# A minibinder interface with a Polaribacter sensor kinase

The target was a hybrid sensor histidine kinase/response regulator from Polaribacter glomeratus, possibly a single domain of it. Its site comprised a strand and adjoining loops, neighbouring strands with nonpolar side chains, and helices near both termini. The binder had 67 residues, forming four strands and a helix. All structures and binding outcomes were computed, and none was measured.

Target sequence: MIVLIANAQDFSSKNQLLKFKQFSLTEGLSQSSVLCILQDSKGFLWFGTRDGLNKYDGHTFTSYRYNYKDKNSISNSYIKCLLEDKNGSIWVGTNNGLNKYITQTDNFIRYKGSNIDGSLINNEIWSLAATKTAYIWIGTNEGLEKFNINTGKSKHIVDKTQISTKNQIRSLFVTSNNNLWICNRENITIYNDQKKQPLCCLFEVEKVGYMKAELEFRY

Starting binder: MRRSPFRLFVILLDEGNRPTSLFIAETTDRRLLRRNIRALARSGLPLQLFMVRDGQTYQVYERRAAR

A model of the two together, with the target as the first chain:
């Protein structure tokens, strides 16, 4: 439990403290800031950095980096996003491809764009979002993909506004009622498989201090 | 049915911007979550904050150490 991350005096009697569990990171992470983090259903922690993926079991780190001599290594060491699918499998988005972690062999299957039908439209993976189905959403540098975790095939999503199909998809969020919020650099679009509703959510980013608006999700 | 909790991950950074500690808390109380995030952001400590809900992670704040 964190009693004093920010000094207890910064938490007045009006501001109750959350109860934190603490973990030391000094043994295994690279010099890079953490870009993404995931706690999987088995209790492992996963940290994505600019220089590799790290798995932490509470005691030791295992690091995964691109190795040009190993086709089963992660496709790129610049890790941008992490996701656990409905089956408990871990997916890793990188600057050069999507990866499925294979627990049995402690390595990866790579998914990259090619001339083969059903491959990814773009290899720069910015964001991932789970569904409760066999599909996951992939935000790429060139639009939105619907990816089937069983077949390994993706479908590029074309909507009538063409915003989600021609823009860098920086962030994806699936709401509790299964709407997909698609964030690019300029706009937020709400997507449903049968219809689309453009909506701008207020994101207030204070350049100094803290980010305020993204904490106020509406159900 | 009970709503999924928010999880707040706090990563402390040292003077070289290396991650040193991870703190994890859970809550369903959005006001409490917001108050804690604000307090951490105002602390002046070099840190990163991530919020996790329904298997999705969002970085919501970062302050790096000055070099």
């Amino acid at each position: 439990m964190i009693v004093l991350i920010a000094n207890a005096q910064d938490f007045s009697s009006k501001n109750q403290l959350l109860k934190f569990k603490q973990f030391s990171l000094t043994e295994g992470l690279s010099q890079s800031s953490v870009l993404c983090i995931l706690q999987d259903s088995k209790g492992f922690l996963w940290f994505g950095t600019r220089d590799g993926l790290n798995k932490y079991d509470g005691h030791t780190f295992t690091s995964y980096r691109y190795n040009y001599k190993d086709k089963n290594s992660i496709s790129n060491s610049y890790i941008k996003c992490l996701l656990e699918d409905k089956n408990g499998s871990i997916w890793v988005g990188t600057n050069n491809g999507l990866n499925k972690y294979i627990t049995q062999t402690d390595n990866f299957i790579r998914y990259k764009g090619s001339n083969i039908d059903g491959s990814l439209i773009n290899n720069e993976i910015w964001s991932l979002a789970a569904t409760k189905t066999a599909y996951i959403w992939i935000g790429t540098n060139e639009g939105l993909e619907k990816f089937n975790i069983n077949t390994g095939k993706s479908k590029h999503i074309v909507d009538k506004t063409q915003i989600s199909t021609k823009n860098q998809i920086r962030s994806l969020f699936v709401t509790s009622n299964n709407n997909l919020w698609i964030c690019n650099r300029e706009n937020i679009t709400i997507y449903n498989d049968q219809k689309k509703q453009p909506l701008c959510c207020l994101f207030e980013v204070e350049k100094v201090g803290y980010m305020k608006a993204e904490l106020e999700f509406r159900y | 049915m009970r709503r999924s909790p928010f999880r707040l991950f706090v990563i402390l950074l040292d003077e070289g911007n290396r991650p040193t500690s991870l703190f994890i808390a859970e809550t369903t109380d959005r006001r409490l979550l917001r108050r804690n995030i604000r307090a951490l952001a105002r602390s002046g400590l070099p840190l990163q904050l991530f919020m996790v809900r329904d298997g999705q992670t969002y970085q919501v704040y970062e302050r790096r150490a000055a070099r």

Each mutant was compared with the reference, the best design up to that point.

## The helix and the flanking strands

The first mutant combined N36Q and Y58F. In the binder's helix, N36 had touched target F11 and L18 and hydrogen-bonded to the backbone of Q16 and L18; Y58, in the fourth strand, lay against target F173. The replacements were expected to raise affinity, and this mutant became the reference. Q36 bonded to the target backbone at N15, L17 and L18 and reached F20, while F58 added target K212. The longer amide may have fitted this loop better, although either change could have been responsible.

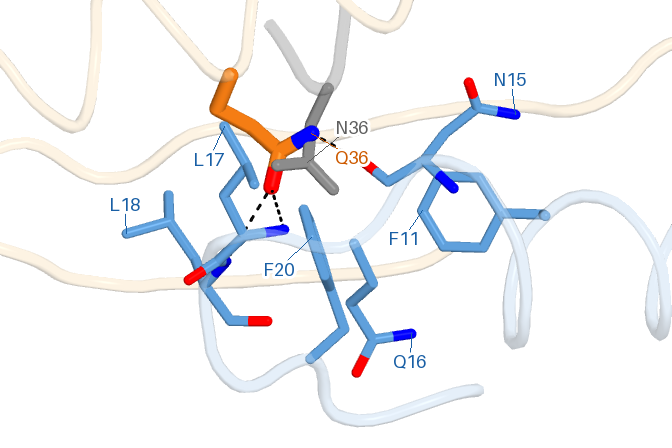
N36Q beside target F11 and N15 to L18, with F20; old side chains are gray, new ones orange and target residues blue. Throughout, dashed lines are the polar contacts of just the one model drawn; some don't hold up in repeat predictions, and the text doesn't count them.

F9M and Q56N came next. F9, in the first strand, had packed against target I37, Q39 and L45, and Q56, in the fourth, against F173 and V174, bonding to the latter's backbone. Following these replacements, the binder was predicted to bind more tightly, and both were carried forward. M9 retained only I37, whereas N56 moved to target A129 and the backbone of A130. Binder G55 also gained backbone bonding with target E84, and binder R38 a salt bridge with E214, suggesting that the shorter amide let this edge settle closer.

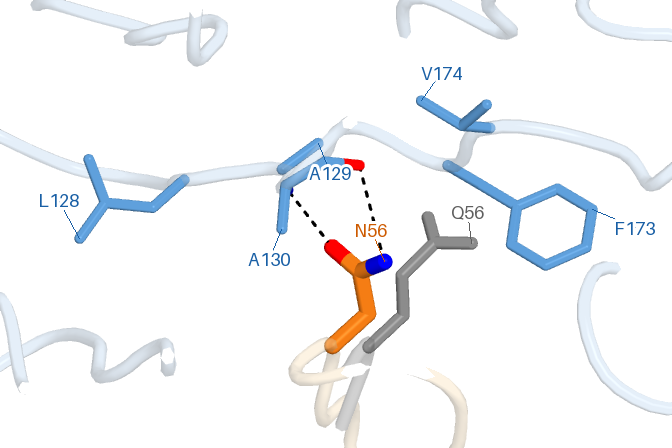
Q56N with target L128, A129, A130, F173 and V174.

## The sheet and the first loop

M9Y was paired with Q48V. M9 had rested on target I37, and Q48, in the third strand, had hydrogen-bonded to the backbone of target V34. Once these were introduced, the modelled interaction weakened greatly. Y9 gained a bond to the backbone of target Q39, but V48 made no lasting contact, and binder G55 and T57 lost their backbone bonds to the target. Valine's inability to replace the amide's bond was one plausible cause.

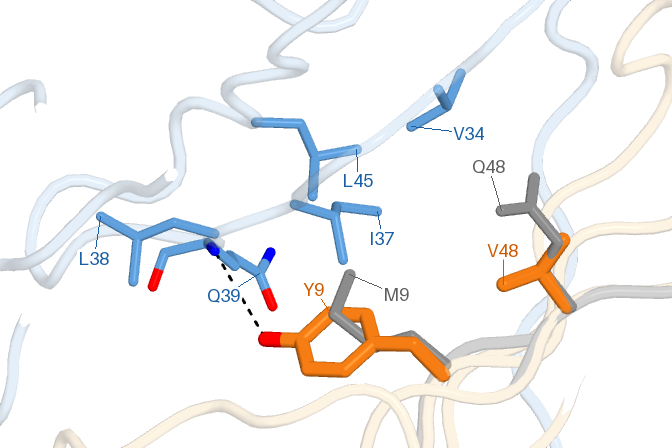
M9Y and Q48V with target V34, I37, L38, Q39 and L45.

Another mutant carried E15D and Q48G. The binder's loop residue E15 had only grazed target I5, while Q48 supplied the bond to V34. The pair was expected to lower affinity sharply. No reliable binding arrangement emerged, so new contacts could not be assigned; removal of the Q48 side chain seemed the likelier cause.

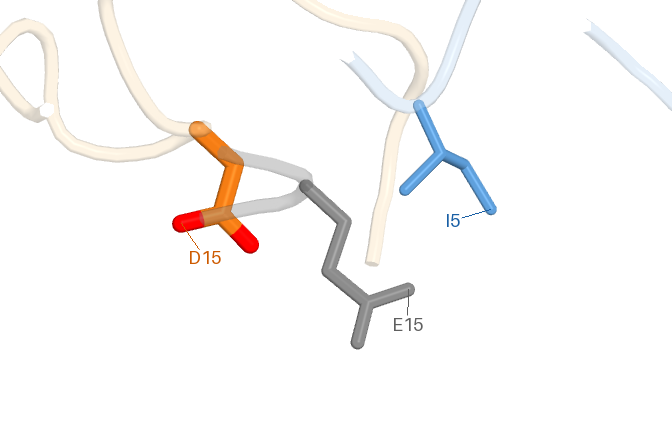
E15D near target I5, with the mutant overlaid on the reference pose.

V10K and F23N altered the first and second strands. Binder V10 and F23 had both packed against target F11 and F20, with F23 also reaching A8 and Q22. Following these replacements, the binder was predicted to bind far less tightly. Its placement was uncertain, but a charge and a small amide were probably poor partners for the aromatic patch.

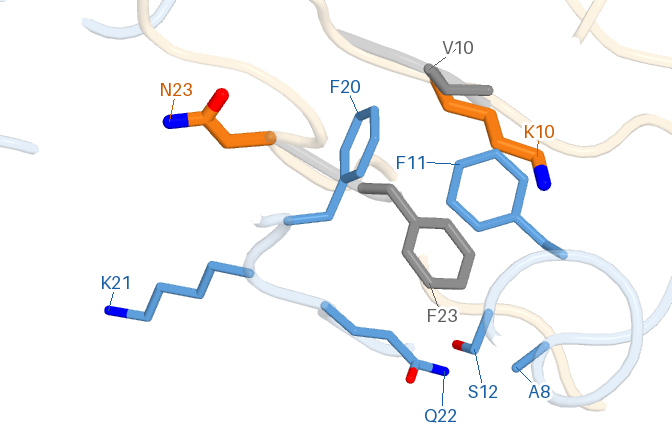
F23N and V10K overlaid on the reference pose, with target A8, F11, S12, F20, K21 and Q22.

## The first strand and the helix

R7Y and V10T both lay in the first strand. R7 had hydrogen-bonded to the side chain and backbone of target Q39, and V10 sat against F11 and F20. With both introduced, the computed interaction weakened. Y7 scarcely reached Q39, and T10 kept F11 but lost F20. Threonine resembles valine in shape, so its polarity may have mattered, alongside the loss of arginine's bonds.

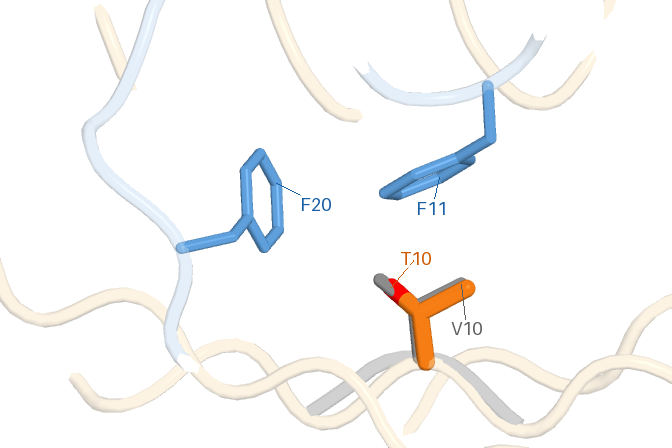
V10T with target F11 and F20.

R7N was combined with Q36F, replacing the binder's links to target Q39 and to the backbone of N15, L17 and L18. This was expected to reduce affinity greatly. N7 made only marginal contact with Q39. F36 packed against target A8, L18 and F20, but its ring could not supply the amide's hydrogen bonds, and binder V10 lost F11 and F20. The new packing apparently did not compensate.

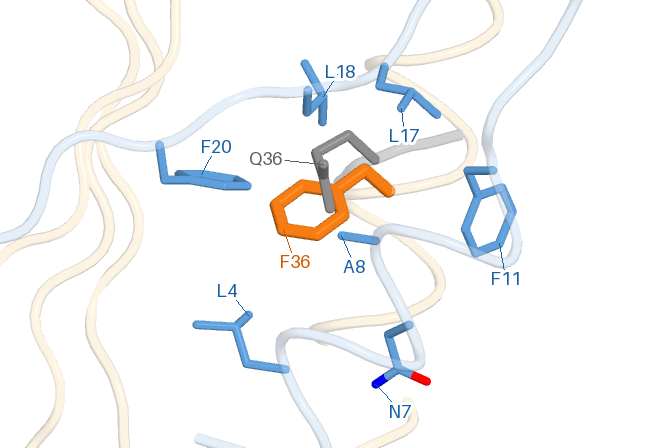
Q36F with target L4, N7, A8, F11, L17, L18 and F20.

L13H accompanied R30F. L13, in the first strand, had brushed target A6, while helical R30 touched F217 and bonded to the backbone of E216 and Y219. Following these replacements, the binder was predicted to bind less tightly. H13 had no persistent partner, and F30 kept only F217, suggesting that arginine's hydrogen bonds to the target's C-terminal backbone had been useful.

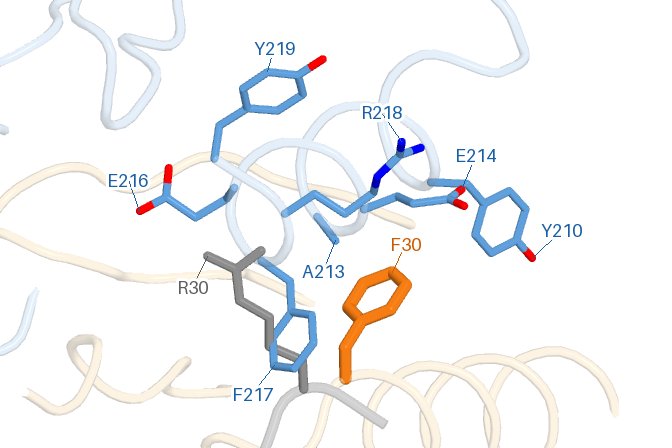
R30F with target Y210, A213, E214 and E216 to Y219.

## The second strand and its neighbours

F23L was made together with V52Q. Binder F23 had contacted target A8, F11, F20 and Q22, whereas V52, in the third strand, lay just within reach of I37 and L38. Once these were introduced, the modelled interaction strengthened greatly, and the mutant became the reference. L23 kept all but A8, Q52 packed against target L38 and bonded to the backbone of Q39, and binder S21 gained a bond to Q22. Leucine probably preserved the nonpolar fit while glutamine added a polar anchor, though their contributions were not separated.

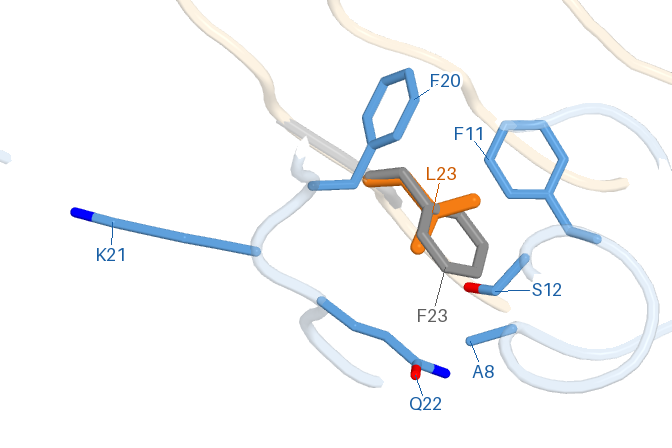
F23L with target A8, F11, S12, F20, K21 and Q22.

L12Y and Q48F introduced aromatic rings. L12, in the first strand, had touched target N7 and F11, and Q48 still bonded to V34. The replacements were expected to lower affinity substantially. The complex could not be modelled with confidence; crowding by either ring, or loss of the V34 bond, might have been responsible.

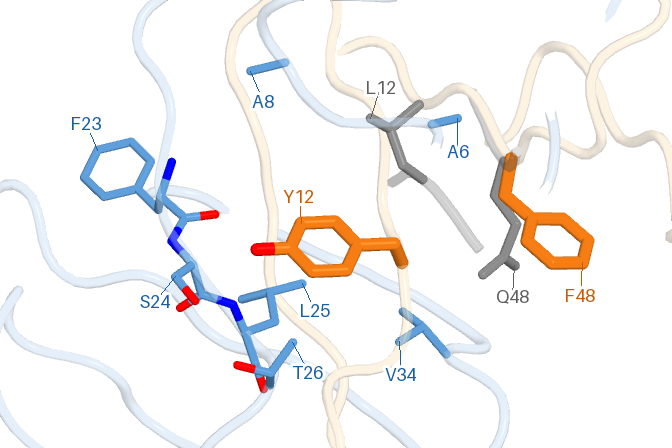
L12Y and Q48F overlaid on the reference pose, with target A6, A8, F23 to T26 and V34.

S21R and L22E changed the second strand, which paired with a target strand. S21 had bonded to target Q22, and L22 had packed among target F23, L25, I37, L45 and F47. Following these replacements, the binder was predicted to bind much less tightly. R21 kept the Q22 bond, but E22 lost I37 and L45, and binder T20 lost its backbone pairing with L25. Placing a carboxylate in a hydrophobic pocket was the likely penalty.

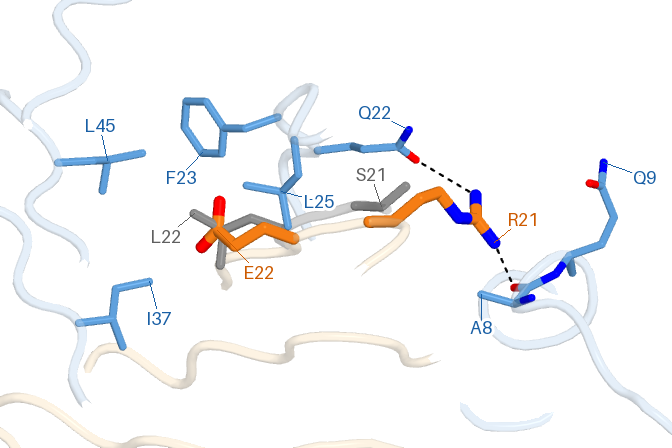
L22E and S21R with target A8, Q9, Q22, F23, L25, I37 and L45.

## Around target V34 to Q39

L8Q was paired with Q52W. L8, in the first strand, had packed against target F20, and Q52 had engaged L38 and the backbone of Q39. Once these were introduced, the computed interaction weakened markedly. Q8 touched target L18 instead, W52 only skimmed L38 and Q39, and binder R7 lost its bond to the Q39 side chain. Both replacements appeared mismatched, one polar beside an aromatic ring and the other bulky where an amide had fitted.

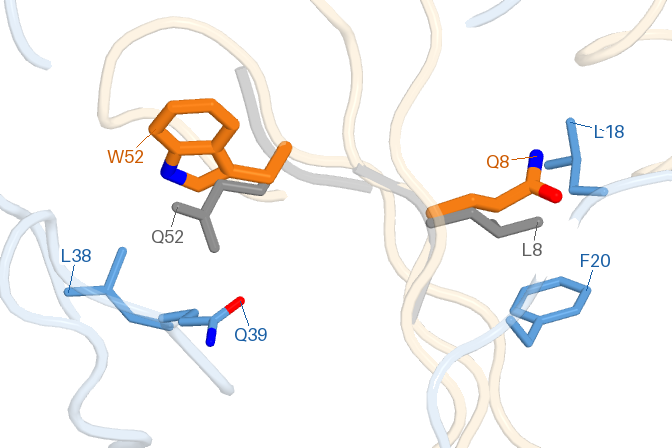
Q52W and L8Q with target L18, F20, L38 and Q39.

M9T and Q48L replaced the binder's contacts with target I37 and V34, respectively. They were expected to lower affinity greatly. T9 still touched I37, but L48 hardly met V34, and binder L22 and R64 lost target I37 and S33. Leucine approximates glutamine's size, which pointed to the missing amide, although Q48 was never replaced alone.

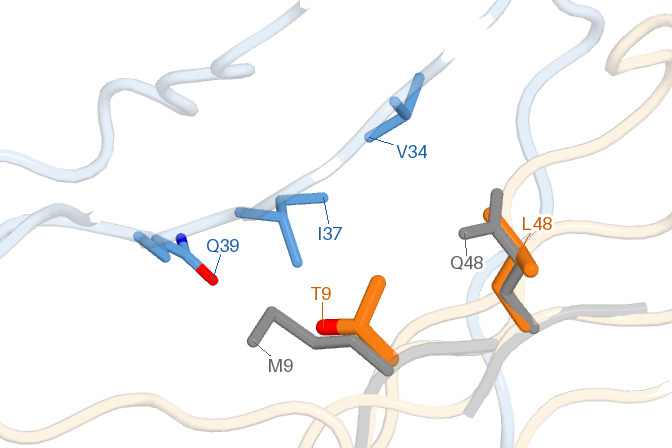
M9T and Q48L with target V34, I37 and Q39.

M9I was combined with R64V. M9 had lain against target I37, and R64, in the binder's terminal loop, had hydrogen-bonded to S33. Following these replacements, the binder was predicted to bind less tightly. I9 kept I37, V64 found no stable partner, and binder L22 lost target I37 and F47. Either the missing bond or disturbance of the pocket by branched isoleucine could have contributed.

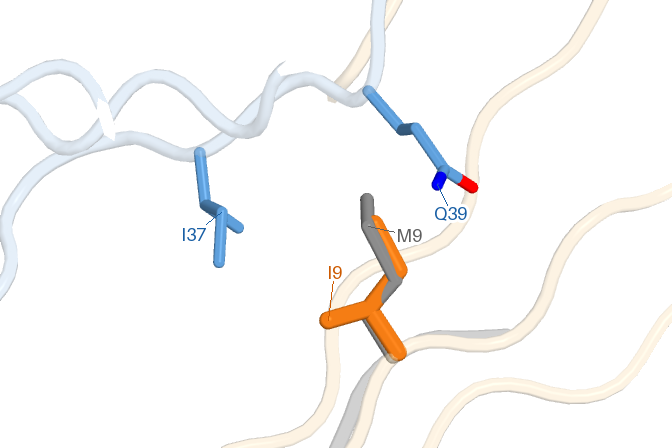
M9I with target I37 and Q39.

Q52L and R53K altered the third strand. Q52 had packed against target L38 and bonded to the backbone of Q39, and R53 had formed a salt bridge with E216. With both introduced, the modelled interaction weakened. L52 touched L38 and Q39 without the bond, while K53 only approached target S176 and E216. Similar size and conserved charge were apparently insufficient to maintain these polar links.

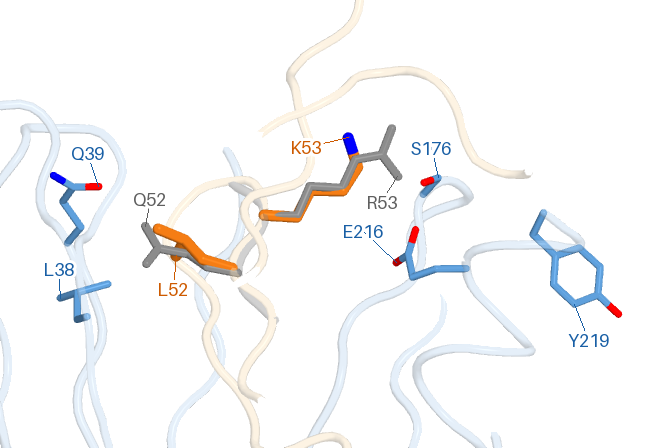
Q52L and R53K with target L38, Q39, S176, E216 and Y219.

## Requirements of the site

The best design was the F23L and V52Q mutant, which also carried F9M, N36Q, Q56N and Y58F. It was predicted to bind far more tightly than the starting binder, with a confidently modelled interface.

Final binder: MRRSPFRLMVILLDEGNRPTSLLIAETTDRRLLRRQIRALARSGLPLQLFMQRDGNTFQVYERRAAR

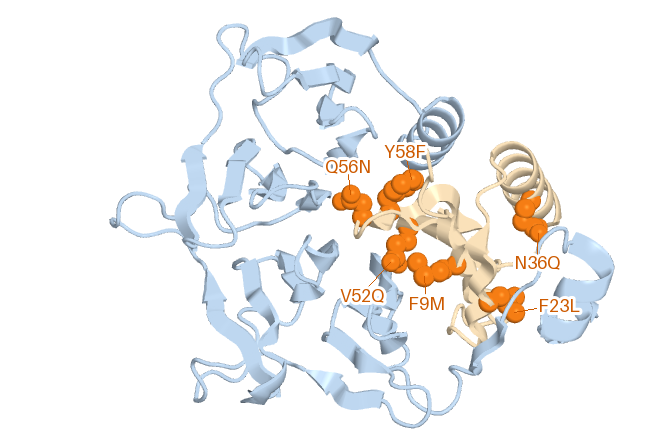
The final complex, with the target pale blue, the binder pale orange and side chains differing from the start shown as orange spheres.

Because replacements came in pairs, preferences at single positions remained inferences. The predictions favored a second strand whose T20, L22 and I24 paired with the target backbone, supported by nonpolar side chains: binder L22 in the pocket around target I37 and F47, M9 against I37, and L8, V10, L12 and L23 on the patch formed by F11 and F20.

Around this core, they favored side chains able to bond to the target backbone: binder Q36 at the N15 to L18 loop, Q48 at V34, Q52 at Q39 and N56 at A130. Arginines at binder positions 7, 30, 53 and 64 reached target Q39, Y219, E216 and S33, respectively. The predictions disfavored charged or polar residues on the hydrophobic surfaces, and nonpolar or aromatic residues in place of these hydrogen-bonding side chains, even where they preserved or added packing.